The target is a DNA-binding XRE family transcriptional regulator from Actinomycetes; the chain used here may be a single domain of it.

Target sequence: MTPVPGPYAYLAALLETQLPALLKDERRRRGLSQRAAAHQIGVSYSTICRIENGHDCALSNAAAVLRWLEEQP

Starting binder, a 73-residue minibinder: QNIEERIEKIKEAVLEFLKENITDEEVLEELEQKFKKEFQDIIKSKLSDREAIIKALKIVVKFIEIVAAYKNQ

Predicted complex (target, then binder):
């Protein structure tokens, strides 16, 4: 039995599905390794790896990545 | 699905979640108007699909943090 997700679950899933590609594409566009990107974003290397692989992401980590995505290189 | 439809769907989920979680009518109205405007501004700004989705996701993160803070008071 699979209940229809509520609005919170929908929004959380949206973050998890969109963030990996956005991060990976921009990191590669800037010519950065995952470790170098983690340094610029201010999160751990393992956090970048988890996000790019579609694993769960704490909101503070999502916020940091999104802030970095909007910054000019 | 075009970017305007995606942003509208995200907006609807945010507004629905506010109604489910904010019991103070004055606070609810204030937040509804705030977030409606933020999403409308994205749509009107003629951003690229990438820029629009990044901005919408930042709103979602801010929104989740605000609701979490409200429920902890």
């Amino acid at each position: 039995m699979t209940p229809v997700p509520g609005p919170y679950a929908y929004l959380a899933a949206l973050l998890e599905t969109q963030l990996p590609a956005l991060l990976k594409d921009e990191r590669r566009r800037r010519g950065l390794s995952q470790r170098a990107a983690a340094h610029q974003i201010g999160v751990s290397y393992s956090t970048i790896c988890r996000i790019e692989n579609g694993h769960d992401c704490a909101l503070s980590n999502a916020a940091a990545v999104l802030r970095w995505l909007e910054e000019q290189p | 699905q075009n970017i305007e439809e995606r942003i509208e769907k995200i907006k609807e989920a945010v507004l629905e979640f506010l109604k489910e979680n904010i019991t103070d009518e004055e606070v609810l109205e204030e937040l509804e108007q705030k977030f409606k405007k933020e999403f409308q501004d994205i749509i009107k700004s003629k951003l690229s699909d990438r820029e629009a989705i990044i901005k919408a996701l930042k709103i979602v993160v801010k929104f989740i943090e605000i609701v979490a803070a409200y429920k902890n008071q």

Every structure and every binding outcome below is computed from models of the two chains together, not measured in a laboratory. The starting binder is the first baseline, and a variant replaces it only when predicted to bind better.

On helix 1 of the binder, Glu16 and Glu20 both rest against the target's Pro7. The first variant makes two replacements, glutamate 16 to alanine and glutamate 20 to alanine. Does losing both acids matter?

Result: the double replacement is predicted to be neutral, and the baseline stays. Ala16 still touches Pro7, while Ala20 has no steady contact. Pro7 carries no charge, so it probably gave the two acids little to pair with.

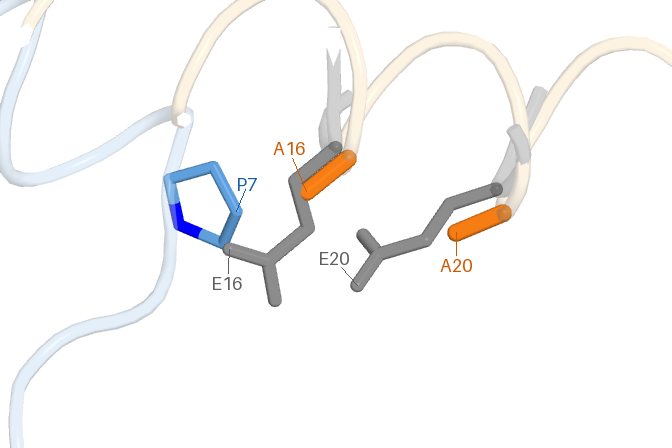
The binder's glutamate 16 to alanine and glutamate 20 to alanine, with target residue Pro7; the old side chains are gray, the new ones orange and the target's blue. Only one of the repeated predictions is pictured each time, with dashes for its possible hydrogen bonds; the description keeps to bonds found in a majority of the models.

On helix 3 of the binder, Ile54 sits against the target's Leu22, Leu69 and Glu70, and Lys55 forms a salt bridge with Glu70. What follows from isoleucine 54 to glutamine together with lysine 55 to histidine?

Result: this variant is much less likely to bind, by the model, and the baseline is kept. Gln54 holds only Leu69, and His55 makes no steady contact. A polar side chain among leucines and a lost charge pair would both be expected to hurt, but the pair cannot be separated here.

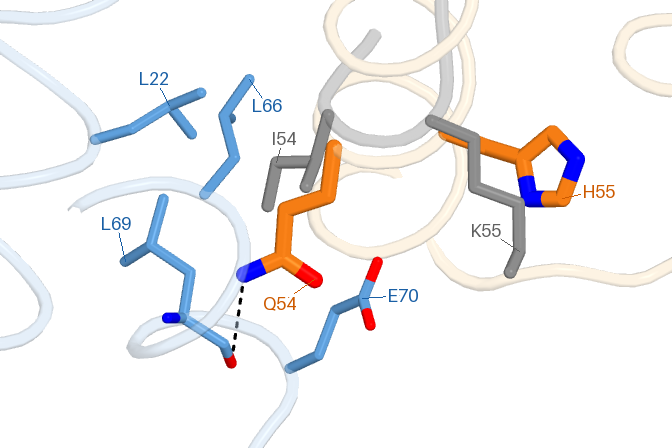
Isoleucine 54 to glutamine and lysine 55 to histidine in the binder, near target residues Leu22, Leu66, Leu69 and Glu70.

Binder residue Ile53, also on helix 3, lies against the target's Leu22. How does isoleucine 53 to leucine, a swap between side chains of equal size, change the prediction?

Result: hardly at all; the replacement is predicted to be neutral and is not carried forward. Leu53 keeps Leu22 and adds Gln18. Both side chains are greasy and equally large, which probably explains the tie.

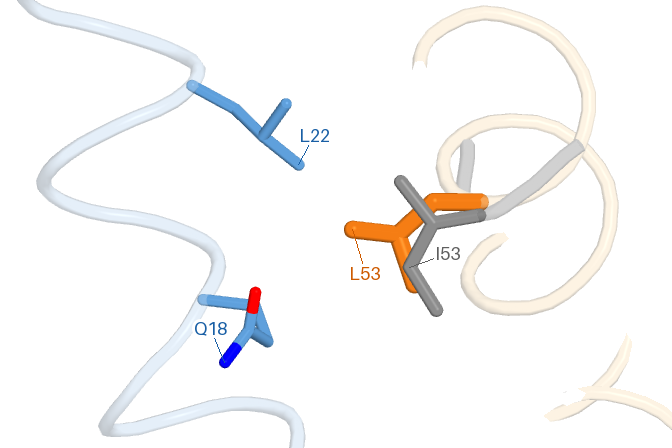
The binder's isoleucine 53 to leucine, with target residues Gln18 and Leu22.

Leu57, in the middle of the binder's helix 3, nestles against the target's Leu14, Leu15 and Leu66. Its neighbor Lys58 touches Leu66 and Glu70 and pairs its charge with Glu70. The next variant combines leucine 57 to valine with lysine 58 to arginine. Better or worse?

Result: the pair is predicted to diminish binding, so the baseline stands. Arg58 keeps all of Lys58's contacts, salt bridge included. Val57 reaches Leu66 and Gln18 but loses Leu14 and Leu15, so the shorter side chain is the likelier culprit, though the variant does not isolate it.

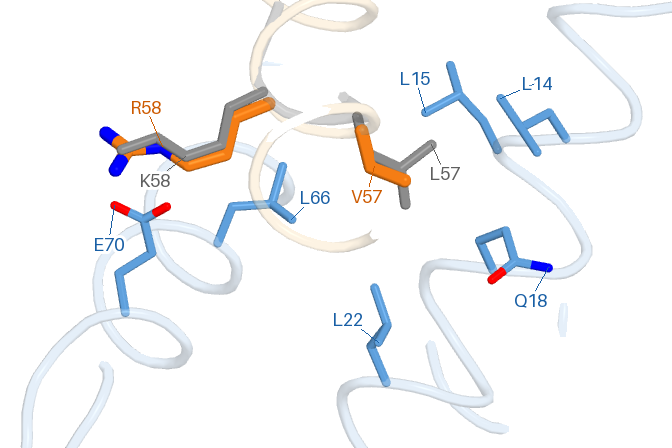
Leucine 57 to valine and lysine 58 to arginine in the binder, beside target residues Leu14, Leu15, Gln18, Leu22, Leu66 and Glu70.

Three helix 1 residues of the binder change at once: lysine 9 to leucine, isoleucine 10 to methionine and phenylalanine 17 to arginine. In the baseline, Lys9 touches the target's Tyr10, Ile10 touches Leu14, and Phe17 covers Pro7 and Tyr8. Can this edge absorb so much change?

Result: it apparently can, since the set is predicted to be neutral; the baseline is unchanged. Leu9 loses its steady contact, Met10 keeps Leu14, and Arg17 keeps Pro7 but not Tyr8. The binder's unchanged Phe63 now meets Tyr8, which may compensate in part.

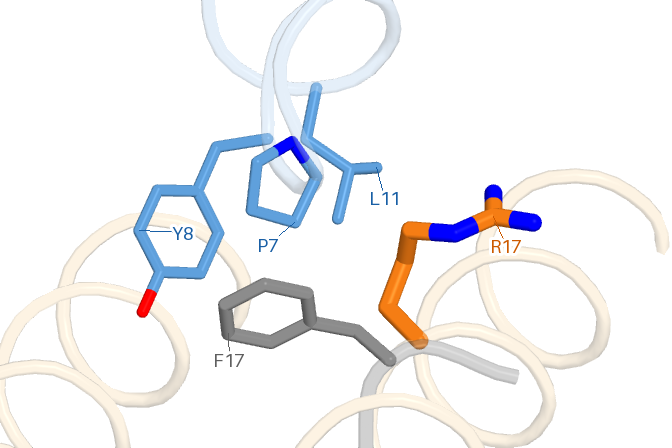
The binder's phenylalanine 17 to arginine, with target residues Pro7, Tyr8 and Leu11.

Isoleucine 10 to methionine returns, now with arginine 50 to alanine. Ile10 rests on the target's Leu14, and Arg50, on helix 3 of the binder, forms a salt bridge with the target's Glu26. Is that salt bridge essential?

Result: the model suggests not. The variant is predicted to be neutral and is set aside. Met10 still covers Leu14, as one greasy side chain standing in for another, while Ala50 touches nothing steadily. The contacts do not show why losing the charge pair costs so little.

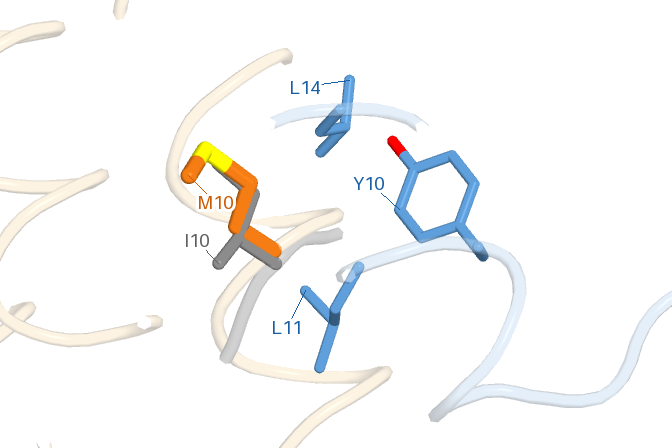
Isoleucine 10 to methionine in the binder, near target residues Tyr10, Leu11 and Leu14.

Val14, on the binder's helix 1, packs against the target's Leu11. What does trimming it, valine 14 to alanine, do?

Result: the replacement is predicted to be neutral, leaving the baseline as it was. Ala14 only grazes Leu11, but the binder's Phe17 now reaches that same leucine, which may cover the loss.

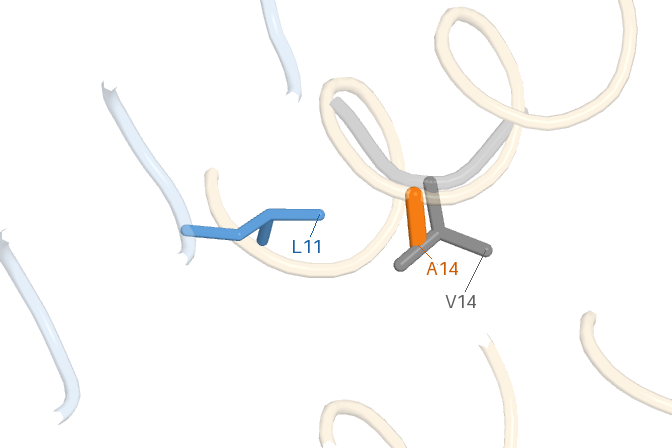
The binder's valine 14 to alanine, with target residue Leu11.

Another triple variant joins alanine 13 to methionine, lysine 55 to asparagine and valine 60 to leucine. In the baseline, Ala13 touches the target's Tyr10 and Leu11, Lys55 pairs with Glu70, and Val60 sits on Leu11 and Leu15. Do larger greasy side chains at 13 and 60 pay off?

Result: not in this combination, which is predicted to destabilize the complex; the baseline remains. Met13 keeps only Tyr10, Leu60 keeps only Leu11, and Asn55 merely brushes Glu70. Extra bulk gains no new contact and the charge pair is gone, but blame cannot be assigned to one replacement.

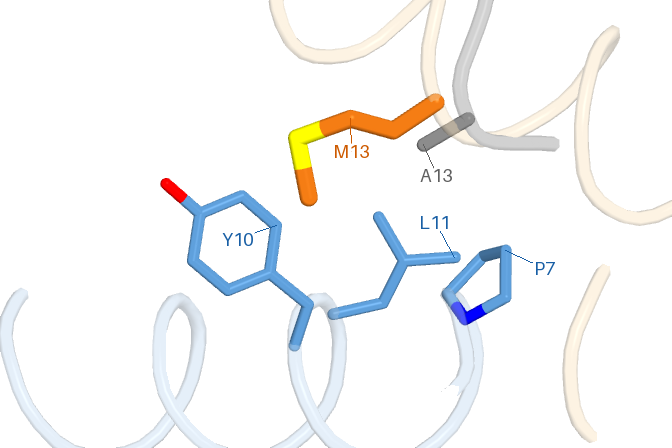
Alanine 13 to methionine in the binder, near target residues Pro7, Tyr10 and Leu11.

Now two binder residues that both meet the target's Tyr8 change together: phenylalanine 17 to leucine on helix 1 and isoleucine 64 to methionine on helix 3. Phe17 also touches Pro7, and Ile64 also touches Leu59. Which way does the prediction move?

Result: strongly upward. The pair is predicted to boost binding by a large margin and becomes the new baseline. Leu17 keeps both of Phe17's contacts, while Met64 trades Tyr8 for Leu11 and Leu15 and retains Leu59. Methionine's long, greasy side chain plausibly suits this leucine-rich patch, though the two replacements are not tested apart.

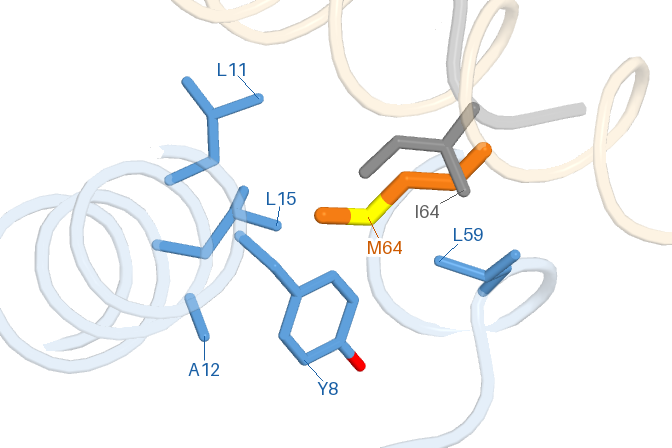
The binder's isoleucine 64 to methionine, with target residues Tyr8, Leu11, Ala12, Leu15 and Leu59.

In the new baseline, binder residue Val14 only grazes the target's Leu11. What happens with valine 14 to isoleucine, which adds a little greasy bulk?

Result: the variant is more likely to bind, by the model, and it becomes the baseline. Yet Ile14 still only grazes Leu11, and the one gain is elsewhere, where the binder's Leu57 now meets Gln18. The contacts do not really account for the improvement.

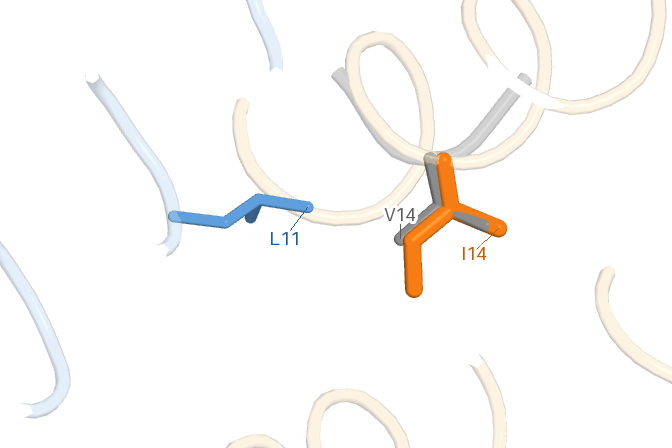
Valine 14 to isoleucine in the binder, near target residue Leu11.

Leu57 of the binder now touches the target's Leu14, Leu15, Gln18 and Leu66. With Gln18 close by, might a polar partner do better? The variant is leucine 57 to glutamine, alone.

Result: the replacement is predicted to be strongly deleterious, and the baseline stays. Gln57 keeps Leu15 and Leu66 but loses Leu14 and Gln18. A polar side chain is probably a poor match for surroundings that are mostly leucine.

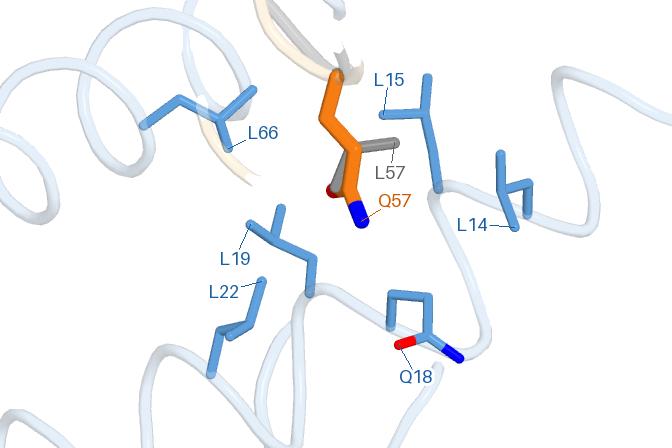
The binder's leucine 57 to glutamine, with target residues Leu14, Leu15, Gln18, Leu19, Leu22 and Leu66.

If polarity is one question at position 57, size is another. This variant pairs leucine 57 to tyrosine with arginine 6 to methionine. Arg6, on the binder's helix 1, only lightly touches the target's Tyr10, Leu14 and Gln18; Leu57 has the contacts just described. Does the large aromatic ring fit?

Result: the pair is predicted to diminish binding severely and is not kept. Tyr57 gains Leu22 but loses Leu14, and the binder's Ile54 loses its own hold on Leu22. The bulky ring may be displacing its neighbor; Met6 changes little beyond a light touch.

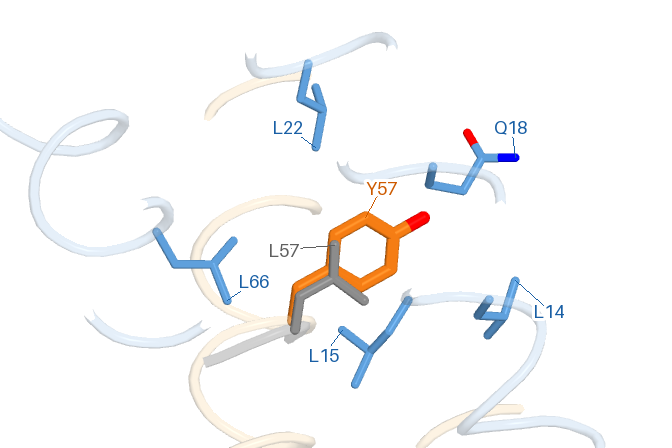
Leucine 57 to tyrosine in the binder, near target residues Leu14, Leu15, Gln18, Leu22 and Leu66.

Next come leucine 57 to glutamate and methionine 64 to tyrosine. In the baseline, the binder's Met64 touches the target's Tyr8, Leu11, Leu15 and Leu59, and Leu57 is placed as before. Can new hydrogen bonds from a tyrosine offset a charge at 57?

Result: they do not; this variant is much less likely to bind, by the model, and the baseline holds. Tyr64 does hydrogen-bond to the target's backbone at Tyr8 and Ala12, while Glu57 still touches Leu15, Gln18 and Leu66. Putting a negative charge against leucines is the likely problem, although Tyr64 may contribute.

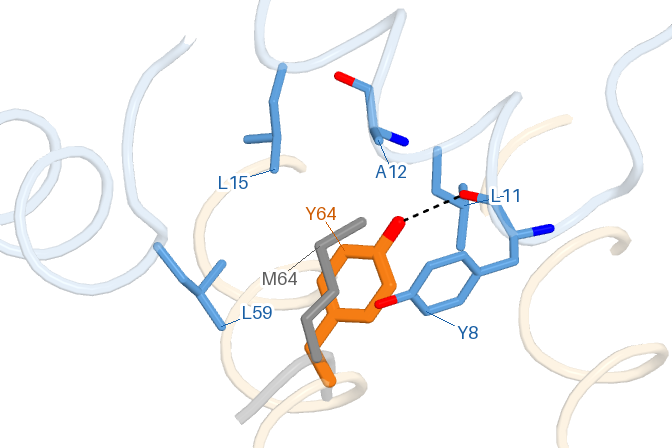
The binder's methionine 64 to tyrosine, with target residues Tyr8, Leu11, Ala12, Leu15 and Leu59.

Arg6 of the binder, with its light contacts to the target's Tyr10, Leu14 and Gln18, is now tested alone: arginine 6 to serine. Is the long, charged side chain needed?

Result: seemingly not. The replacement is predicted to be neutral, and the baseline does not move. Ser6 just grazes Tyr10; so little contact was there before that little could be lost.

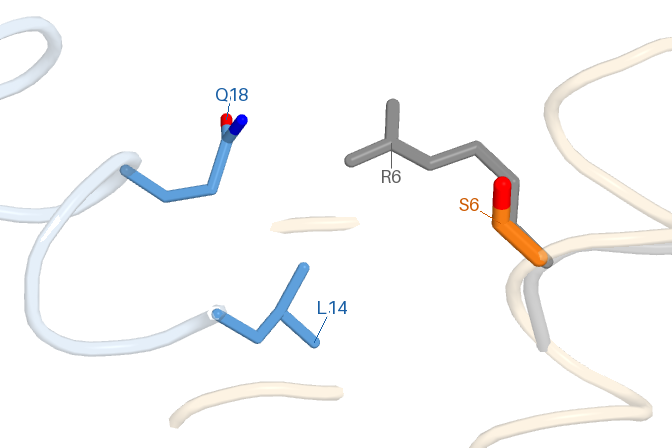
Arginine 6 to serine in the binder, near target residues Leu14 and Gln18.

Three replacements follow: alanine 13 to asparagine, glutamate 25 to glutamine and lysine 58 to methionine. Ala13 touches the target's Pro7, Tyr10 and Leu11; Glu25, on the binder's helix 2, touches nothing steadily; Lys58 covers Leu66 and Glu70 and pairs its charge with Glu70. What is the net effect?

Result: the set is predicted to be deleterious, so the baseline is retained. Asn13 keeps every contact of Ala13, and Gln25 remains away from the target. Met58 still covers Leu66 and Glu70 but cannot form the salt bridge, which makes it the leading suspect, not a proven one.

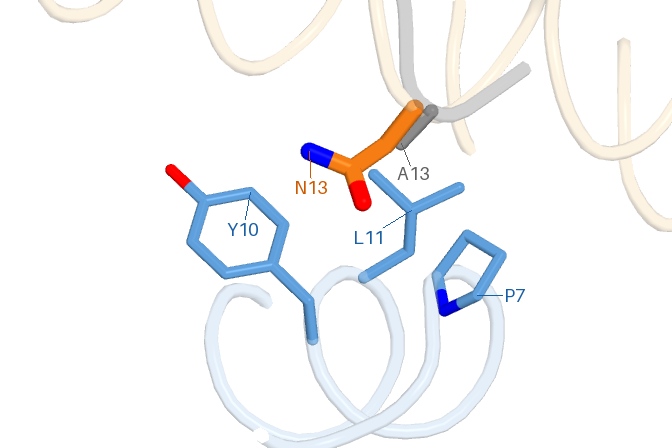
The binder's alanine 13 to asparagine, with target residues Pro7, Tyr10 and Leu11.

Alanine 13 to asparagine appears again, this time with phenylalanine 35 to valine on helix 2 and glutamate 51 to methionine on helix 3. Ala13 has the same three contacts as before, while neither Phe35 nor Glu51 of the binder steadily touches the target. Does the new company change the verdict?

Result: it does. This trio is predicted to stabilize the complex and becomes the baseline. Asn13 again keeps its contacts, and Met51 now rests against the target's Glu70. Removing an acid near Glu70 may ease repulsion between like charges, but the three replacements are not separated.

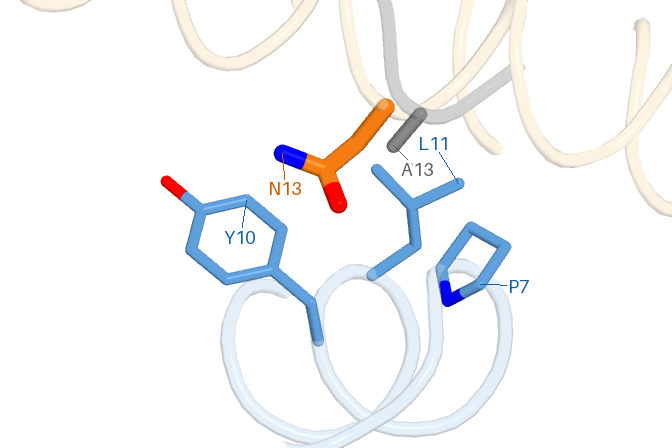
Alanine 13 to asparagine in the binder, near target residues Pro7, Tyr10 and Leu11.

This last baseline is the best design overall, and it is predicted to bind far better than the starting binder. It carries asparagine 13, isoleucine 14, leucine 17, valine 35, methionine 51 and methionine 64.

Final binder: QNIEERIEKIKENILELLKENITDEEVLEELEQKVKKEFQDIIKSKLSDRMAIIKALKIVVKFMEIVAAYKNQ

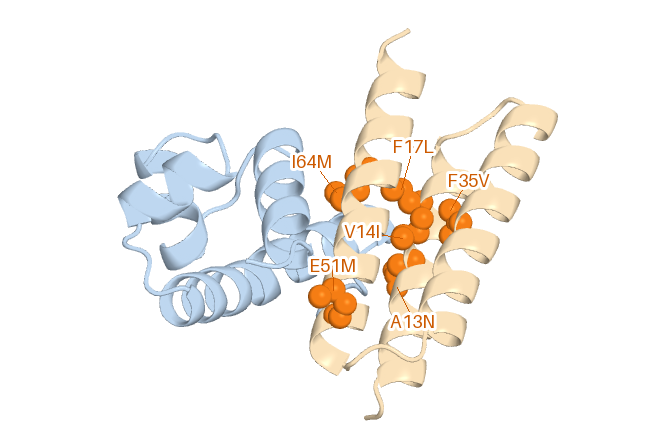
The whole final complex, with the target in pale blue, the binder in pale orange and the side chains that differ from the start as orange spheres.

What does this target want from a binder? The predictions favor a greasy helix 3 set against the target's leucines. Position 57 is the clearest case: leucine is preferred, glutamine alone is strongly unfavorable, and valine, tyrosine and glutamate all appear in losing variants. Position 54 likely wants a greasy side chain too, and 53 accepts isoleucine or leucine. At 64, methionine belongs to the most improved pair.

Near the target's Glu70, the predictions favor positive charge at binder positions 55 and 58, and no acid at 51, though each of these hints comes from combined replacements. The salt bridge from Arg50 to Glu26 looks dispensable.

Helix 1 is more forgiving. Positions 6, 16 and 20 tolerate small side chains, 10 accepts methionine, and 14 favors isoleucine, for reasons the contacts leave open. Leucine at 17 comes with the large gain, and asparagine at 13 fits a winning set as well as a losing one. Above all, avoid polar, charged or oversized side chains at 57, and be wary of giving up the positive charges facing Glu70.